# Minibinder substitutions against a Cyclonatronum DUF4143 domain-containing protein

A loop phenylalanine, ringed by binder side chains, marks this site on the DUF4143 domain-containing protein from Cyclonatronum. The binder is a 94-residue minibinder that meets the target through helix 3, helix 4 and the loop between them.

Target sequence: MKKATPSQKKVLSQLIFIESFNTLMSETGLQRGELRDDLIQLINADFIHVFEPATFRQVYAYDSDRLDLFCFRATSRGLAQR

Starting binder: SELLSRARKLLEKIKKIPDIPASAAEKVAVLKELYAVVEEFKRKSKLTEKQVIQVDLLLELIDIDIQAGGILLTKKDVEKVIERLMELIEEVEQ

Predicted starting complex, target first:
Amino acid sequence: MKKATPSQKKVLSQLIFIESFNTLMSETGLQRGELRDDLIQLINADFIHVFEPATFRQVYAYDSDRLDLFCFRATSRGLAQR
Amino acid sequence: SELLSRARKLLEKIKKIPDIPASAAEKVAVLKELYAVVEEFKRKSKLTEKQVIQVDLLLELIDIDIQAGGILLTKKDVEKVIERLMELIEEVEQ
């Protein structure tokens, strides 16, 4: 079973509600690159989902270099990793 | 409003529950009552599309922890859910 890293757990702790990339950066104190890498790994593990900010509808395809354009929320598996 | 009053009582109730595994069943009881309040709010209110999604996400989150036996959300997480519900009620009822 894949386990979240300490920085990934910090991100998951901010995601019981939908939150933007910029809010996550501010609340976790992670640098942009660190946050991007954690989010990619969390998405790939199905610990978070990605949402369109304008509608809050889930997206299933995204540009990993443009995660700053999206919002995120933890899945039940992600919440369990905290 | 009645829904706000119920939400505030649940907030006071959850604050008194110890944040330990042995209290999980007591937390589930609060979560079940919270689910009913959110569901009633959804039924009684005229909500925008974005507000419907926000309410559905609250319902999903609450249900997930009920099904997990009250061990997935911390006491603080449940407080945040109740506070978010209260914010939504105030936004809609204004």
């Amino acid at each position: 079973m894949k386990k979240a890293t300490p920085s990934q757990k910090k991100v998951l702790s901010q995601l019981i509600f939908i939150e933007s990339f910029n809010t996550l950066m501010s609340e976790t104190g992670l640098q942009r690159g660190e946050l991007r890498d954690d989010l990619i790994q969390l998405i790939n593990a199905d610990f978070i989902h990605v949402f369109e900010p304008a509608t809050f509808r889930q997206v299933y395809a995204y540009d990993s270099d443009r995660l700053d354009l999206f919002c995120f929320r933890a899945t039940s598996r992600g919440l369990a990793q905290r | 409003s009645e829904l706000l009053s119920r939400a505030r009582k649940l907030l006071e109730k959850i604050k008194k529950i110890p944040d330990i595994p042995a209290s999980a069943a007591e937390k589930v009881a609060v979560l079940k009552e919270l689910y009913a309040v959110v569901e009633e709010f959804k039924r009684k209110s005229k909500l925008t599309e974005k507000q419907v999604i926000q309410v559905d996400l609250l319902l999903e989150l609450i249900d997930i922890d009920i099904q997990a036996g009250g061990i997935l959300l911390t006491k603080k997480d449940v407080e945040k859910v109740i506070e978010r519900l209260m914010e939504l009620i105030e936004e809609v009822e204004q």

All structures and binding changes here are computational predictions, and none is confirmed by measurement. Each design is made from, and compared with, the best design so far, called the reference. At first this is the starting binder.

Design 1. E60Y replaces a helix 3 glutamate that forms a salt bridge with target R73. If you make this substitution, predicted binding goes down. The tyrosine packs against R73, but the salt bridge is gone, as is the backbone hydrogen bond from binder L57 to the same arginine. A neutral ring seems a poor exchange for a complementary charge, and the reference keeps E60.

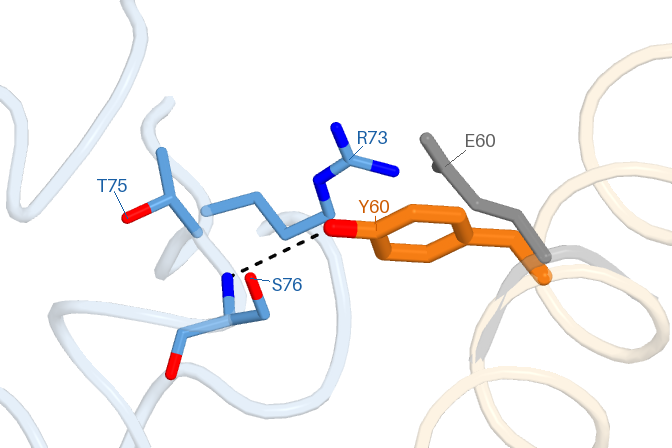
E60Y beside target R73, T75 and S76, with the old side chain in gray, the new one in orange and target residues in blue. The close-ups each come from a single predicted structure, whose polar contacts are dashed; a bond that most other predictions lack is treated as absent in the text.

Design 2. D77S+K80L alters helix 4, where D77 touches target I16 and pairs with target R82, and K80 lies against target I16 and F17. This variant is predicted to leave the binder less able to bind the target, and it is set aside. The serine only grazes I16 and R82, while the leucine keeps F17 but loses I16. The missing salt bridge is a plausible cause, though the two substitutions are not separated.

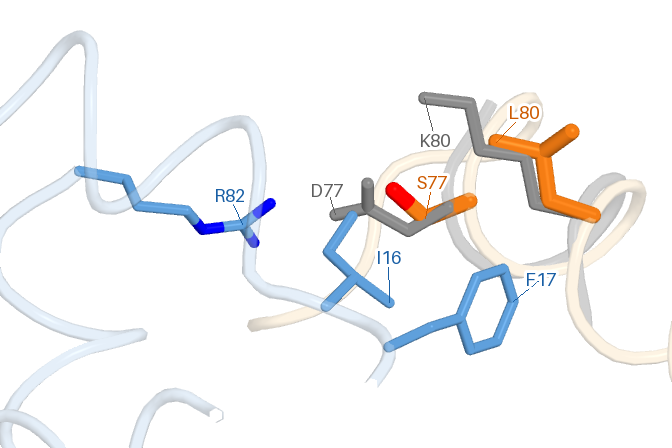
D77S+K80L with target I16, F17 and R82.

Design 3. Q54F replaces a helix 3 glutamine that rests on target F56. Following Q54F, the target is expected to be bound better than by the reference. The phenylalanine keeps the F56 contact and also reaches target I18, probably burying more nonpolar surface than the polar amide can. This design becomes the reference.

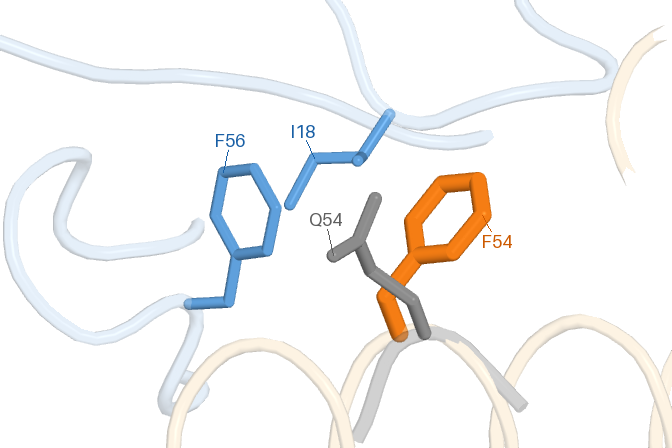
Q54F with target I18 and F56.

Design 4. D77Y puts an aromatic ring in place of the aspartate that contacts target I16 and bridges to target R82. The binder with D77Y is predicted to bind far less avidly than the reference, which keeps D77. The variant cannot be placed reliably on the target, so its contacts are unknown. Lost charge and added bulk could both contribute.

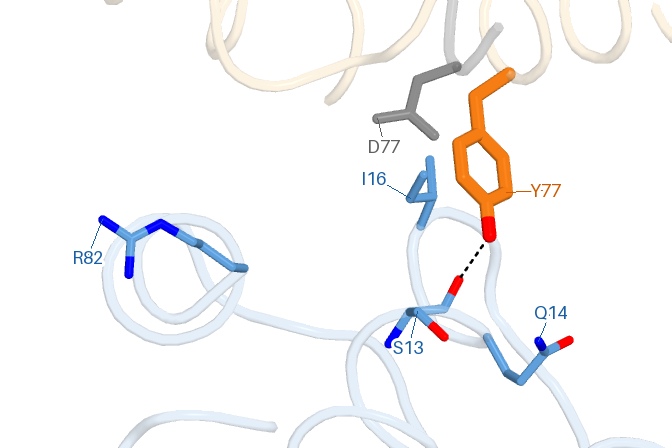
D77Y with target S13, Q14, I16 and R82.

Design 5. I64L swaps a helix 3 isoleucine, which sits against target S76, for its isomer. If you make this substitution, computed binding goes down, so it is not kept. Leucine touches S76 too, and the contacts do not explain the difference.

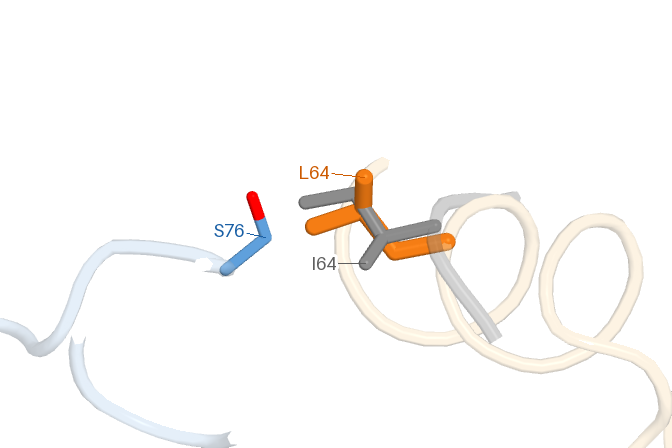
I64L with target S76.

Design 6. K50A+K80I removes two lysines. In the reference, K50 on helix 3 hydrogen-bonds to the backbone of target P53 and lies along target A54 and F56, while K80 touches target F17. The variant is expected to leave the binder far less able to bind, and both lysines stay. The isoleucine still meets F17, but the alanine has no lasting contact. Binder F54 trades target I18 for F17, and binder E49 and I53 both lose target R57. Shortening K50 may loosen the hold on this target loop, although K80I could share the responsibility.

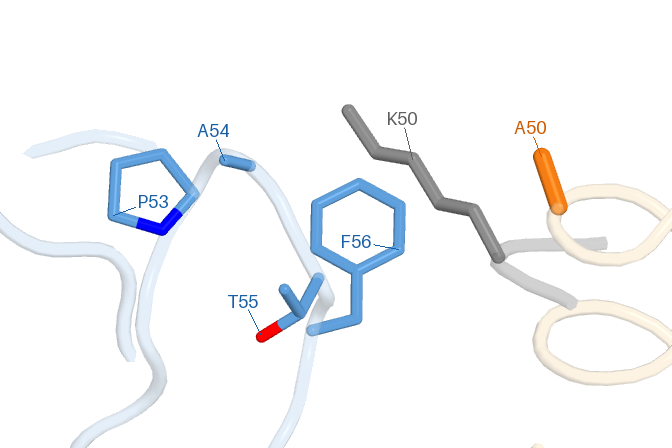
K50A with target P53, A54, T55 and F56.

Design 7. K80P+V81M changes neighbouring helix 4 residues that both lean on target F17. Following these substitutions, the target is predicted to be bound far worse than by the reference, and neither is kept. Both new side chains still touch F17, yet on helix 3, binder I53, F54 and L58 lose target R57, I18 and F17 respectively. Proline may distort helix 4, or the longer methionine may push helix 3 out of place.

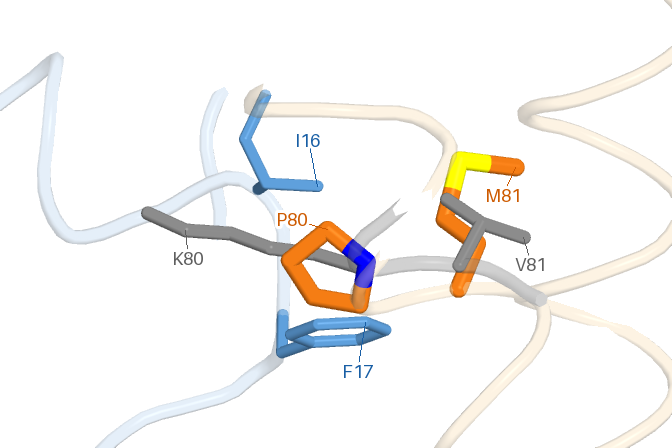
K80P+V81M with target I16 and F17.

Design 8. I64S+D77E changes the isoleucine against target S76 and the aspartate that meets target I16 and R82. This binder is expected to bind more avidly than the reference. The serine hardly reaches S76, while the glutamate preserves both the I16 contact and the R82 salt bridge. Its extra methylene may let the charges pair more comfortably, but neither substitution is tested alone and the contacts do not settle which helps. Both join Q54F in the new reference.

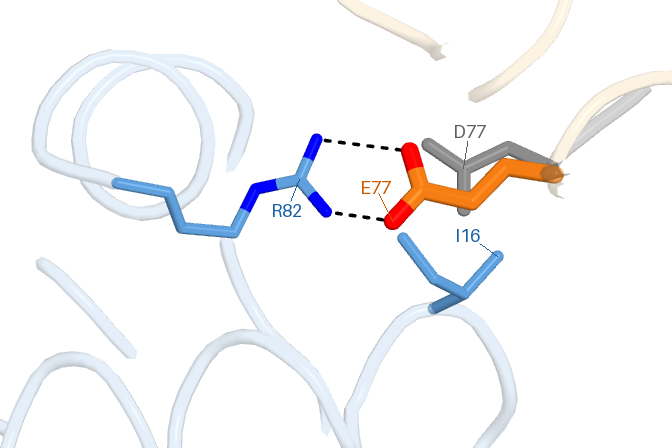
D77E with target I16 and R82.

Design 9. E60R reverses the charge of the glutamate paired with target R73. If you make E60R, modelled binding goes down, and the reference stands. The new arginine only brushes R73, as might be expected of like charges. Together with E60Y, this suggests that position 60 contributes through its negative charge.

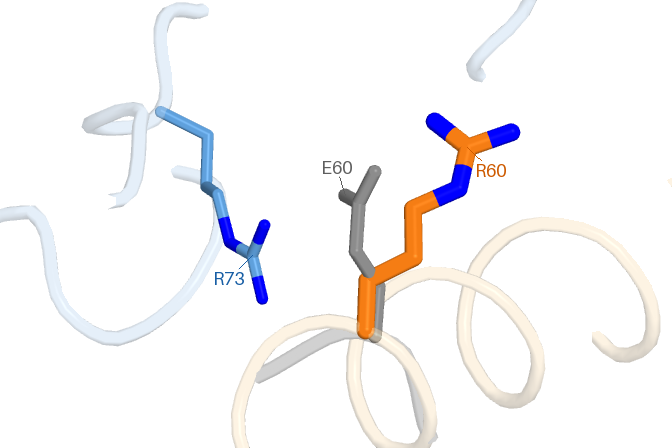
E60R with target R73.

Design 10. E77W replaces the glutamate that lies against target I16 and pairs with target R82. The variant is predicted to leave the binder far less able to bind, so E77 stays. No dependable arrangement of the complex emerges. As with tyrosine here, the likely difficulty is a large, uncharged ring where an acid would meet the arginine.

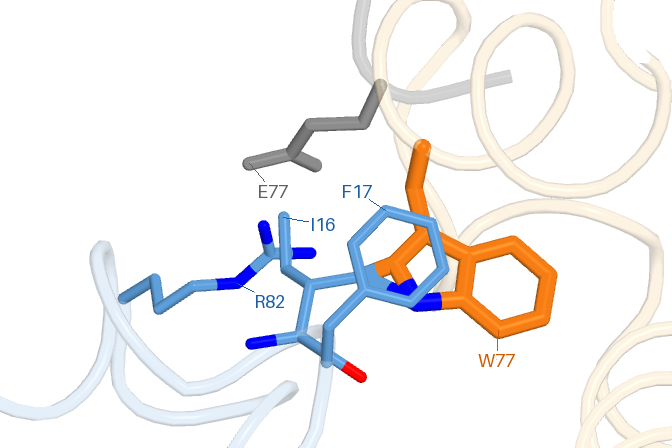
E77W with target I16, F17 and R82.

Design 11. K50Y+L72W changes the lysine at target P53, A54 and F56, along with a leucine in the binder's loop. That leucine nestles against target S76, L79 and A80, and its backbone hydrogen-bonds to target R82. Following this pair, the target is expected to be bound far worse than by the reference, which is unchanged. The binder's placement is too uncertain to yield contacts. Either ring might be hard to accommodate, and this design alone cannot say which.

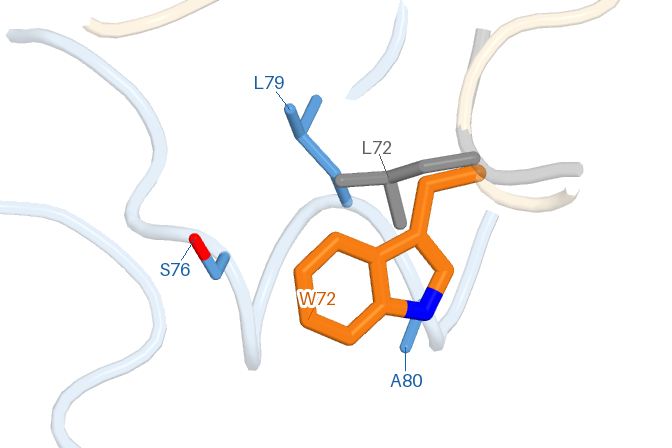
L72W with target S76, L79 and A80.

Design 12. L57M replaces a helix 3 leucine that touches target strand residues F51 and R73 and makes a backbone hydrogen bond to R73. The binder with L57M is predicted to bind about as avidly as the reference, which retains leucine. Methionine keeps those interactions and adds target I18, while binder I53 loses target R57. The gain and loss may cancel, or the two nonpolar side chains may simply serve equally well.

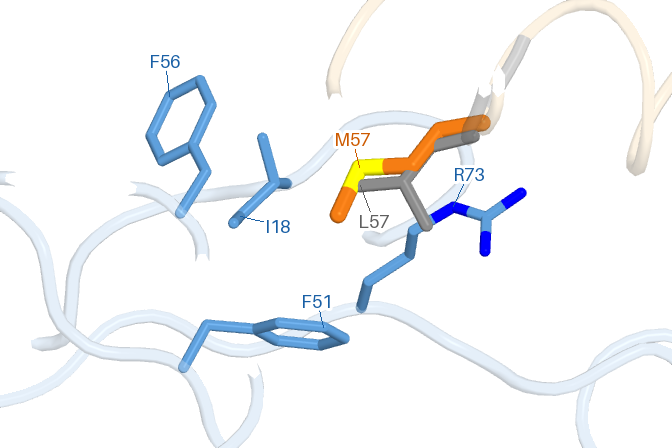
L57M with target I18, F51, F56 and R73.

Design 13. I53M+L57R changes that same leucine and the helix 3 isoleucine that lies against target F56 and R57. If you make both substitutions, predicted binding goes down, and neither carries forward. The methionine retains only F56. The new arginine hydrogen-bonds to the backbones of target I16 and A74 and touches target F17 and R73, but loses target F51 and brings its positive charge close to that of R73. Binder K50 shifts its hydrogen bond from target P53 to A54 and its packing to target T55, and binder F54 picks up F17. Repulsion may outweigh the new hydrogen bonds, though I53M could also contribute.

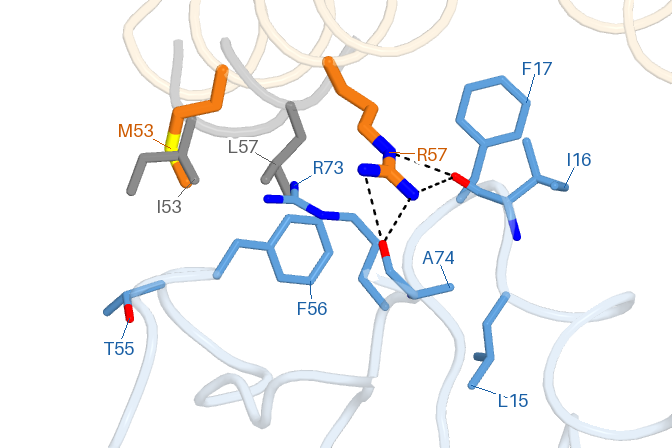
I53M+L57R with target I16, F17, F56, R73, A74 and their neighbours.

Design 14. K50L+E77K replaces the lysine bonded to the backbone of target P53 and the glutamate paired with target R82. The variant is expected to leave the binder far less able to bind, and it is dropped. There is no trustworthy model of its interface. On chemical grounds, leucine cannot supply a side-chain hydrogen bond and lysine at 77 would repel R82, so either substitution could be costly.

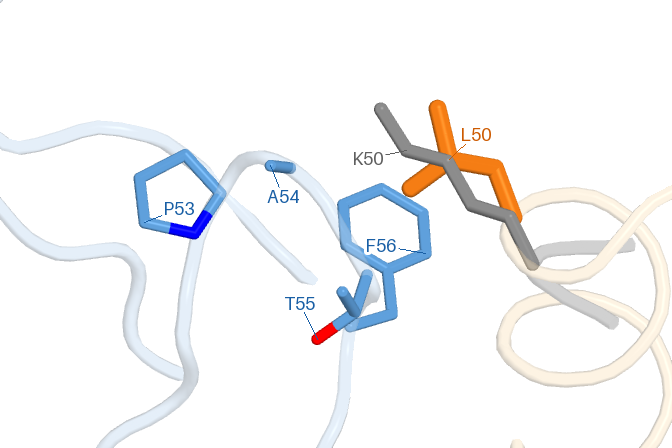
K50L, laid onto the earlier design's pose, with target P53, A54, T55 and F56.

Design 15. E2S+E49D changes a helix 1 glutamate with no persistent target contact and a helix 3 glutamate that forms a salt bridge with target R57. Following this pair, the target is predicted to be bound about as well as by the reference, which stays as it is. Neither new residue engages the target steadily. The shorter aspartate apparently falls short of R57, and the outcome suggests that this salt bridge adds little.

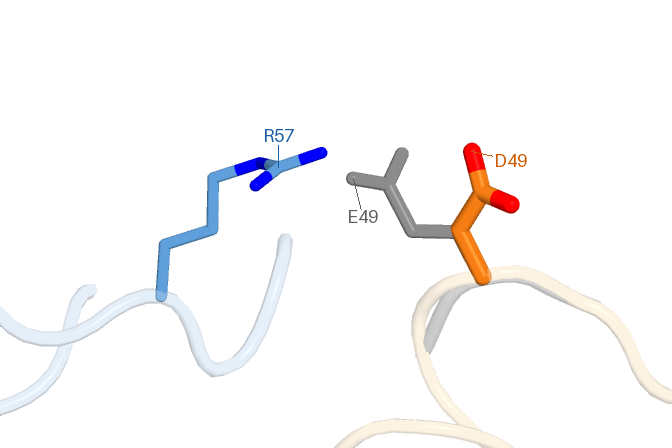
E49D with target R57.

Design 16. L72W, now alone, enlarges the loop leucine that sits against target S76, L79 and A80. This binder is expected to bind far less avidly than the reference, so L72 stays. Tryptophan keeps A80 and the backbone hydrogen bond to target R82 but loses S76 and L79. Farther off, binder F54 loses target I18, binder L57 loses target F51, and binder L61 gains target I16. The ring probably fits poorly against the target helix and shifts the binder. This substitution could be enough to explain design 11, leaving the effect of K50Y unknown.

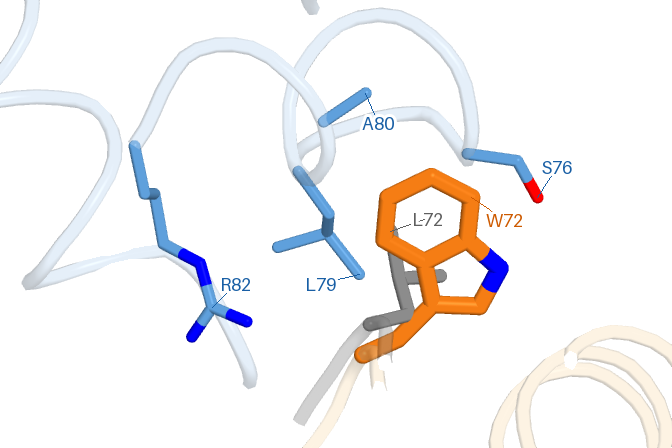
L72W with target S76, L79, A80 and R82.

The best design overall is design 8, which carries Q54F+I64S+D77E. It is predicted to bind far better than the starting binder, and its interface is modelled with confidence.

Final binder: SELLSRARKLLEKIKKIPDIPASAAEKVAVLKELYAVVEEFKRKSKLTEKQVIFVDLLLELIDSDIQAGGILLTKKEVEKVIERLMELIEEVEQ

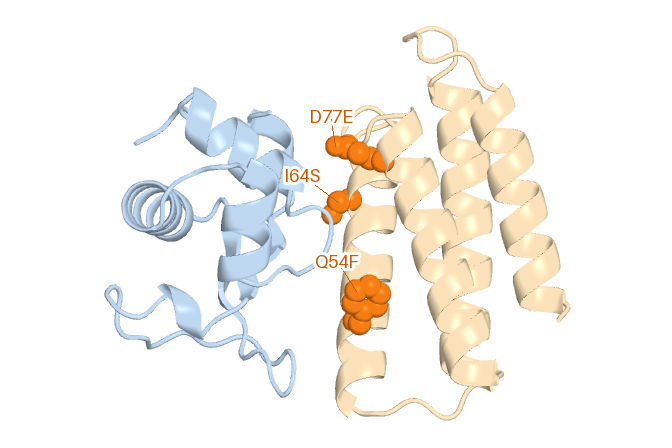
The final complex, with the target in pale blue, the binder in pale orange and the side chains that differ from the start as orange spheres.

## What this target wants from a binder

The predictions favor a nonpolar face on helix 3. Phenylalanine at binder position 54 spans target I18 and F56, with binder I53 alongside, and either leucine or methionine suits position 57 against target F51 and R73. Binder L58, K80, V81 and R84 surround target F17. In the binder's loop, leucine at 72 is strongly preferred to tryptophan.

They also favor acids facing two target arginines: binder E60 opposite R73 and an acid at 77 opposite R82. The bridge from binder E49 to target R57 appears dispensable. Glutamate at 77 and serine at 64 are supported as a pair, whereas leucine at 64 is disfavored. Lysine at 50, which reaches the backbone of target P53, looks worth keeping, though it is only ever replaced alongside another substitution.

The predictions argue against large rings at binder positions 72 and 77, and against removing or reversing the negative charge at 60 or 77. On the less direct evidence of paired substitutions, they also discourage arginine at 57 and proline within helix 4.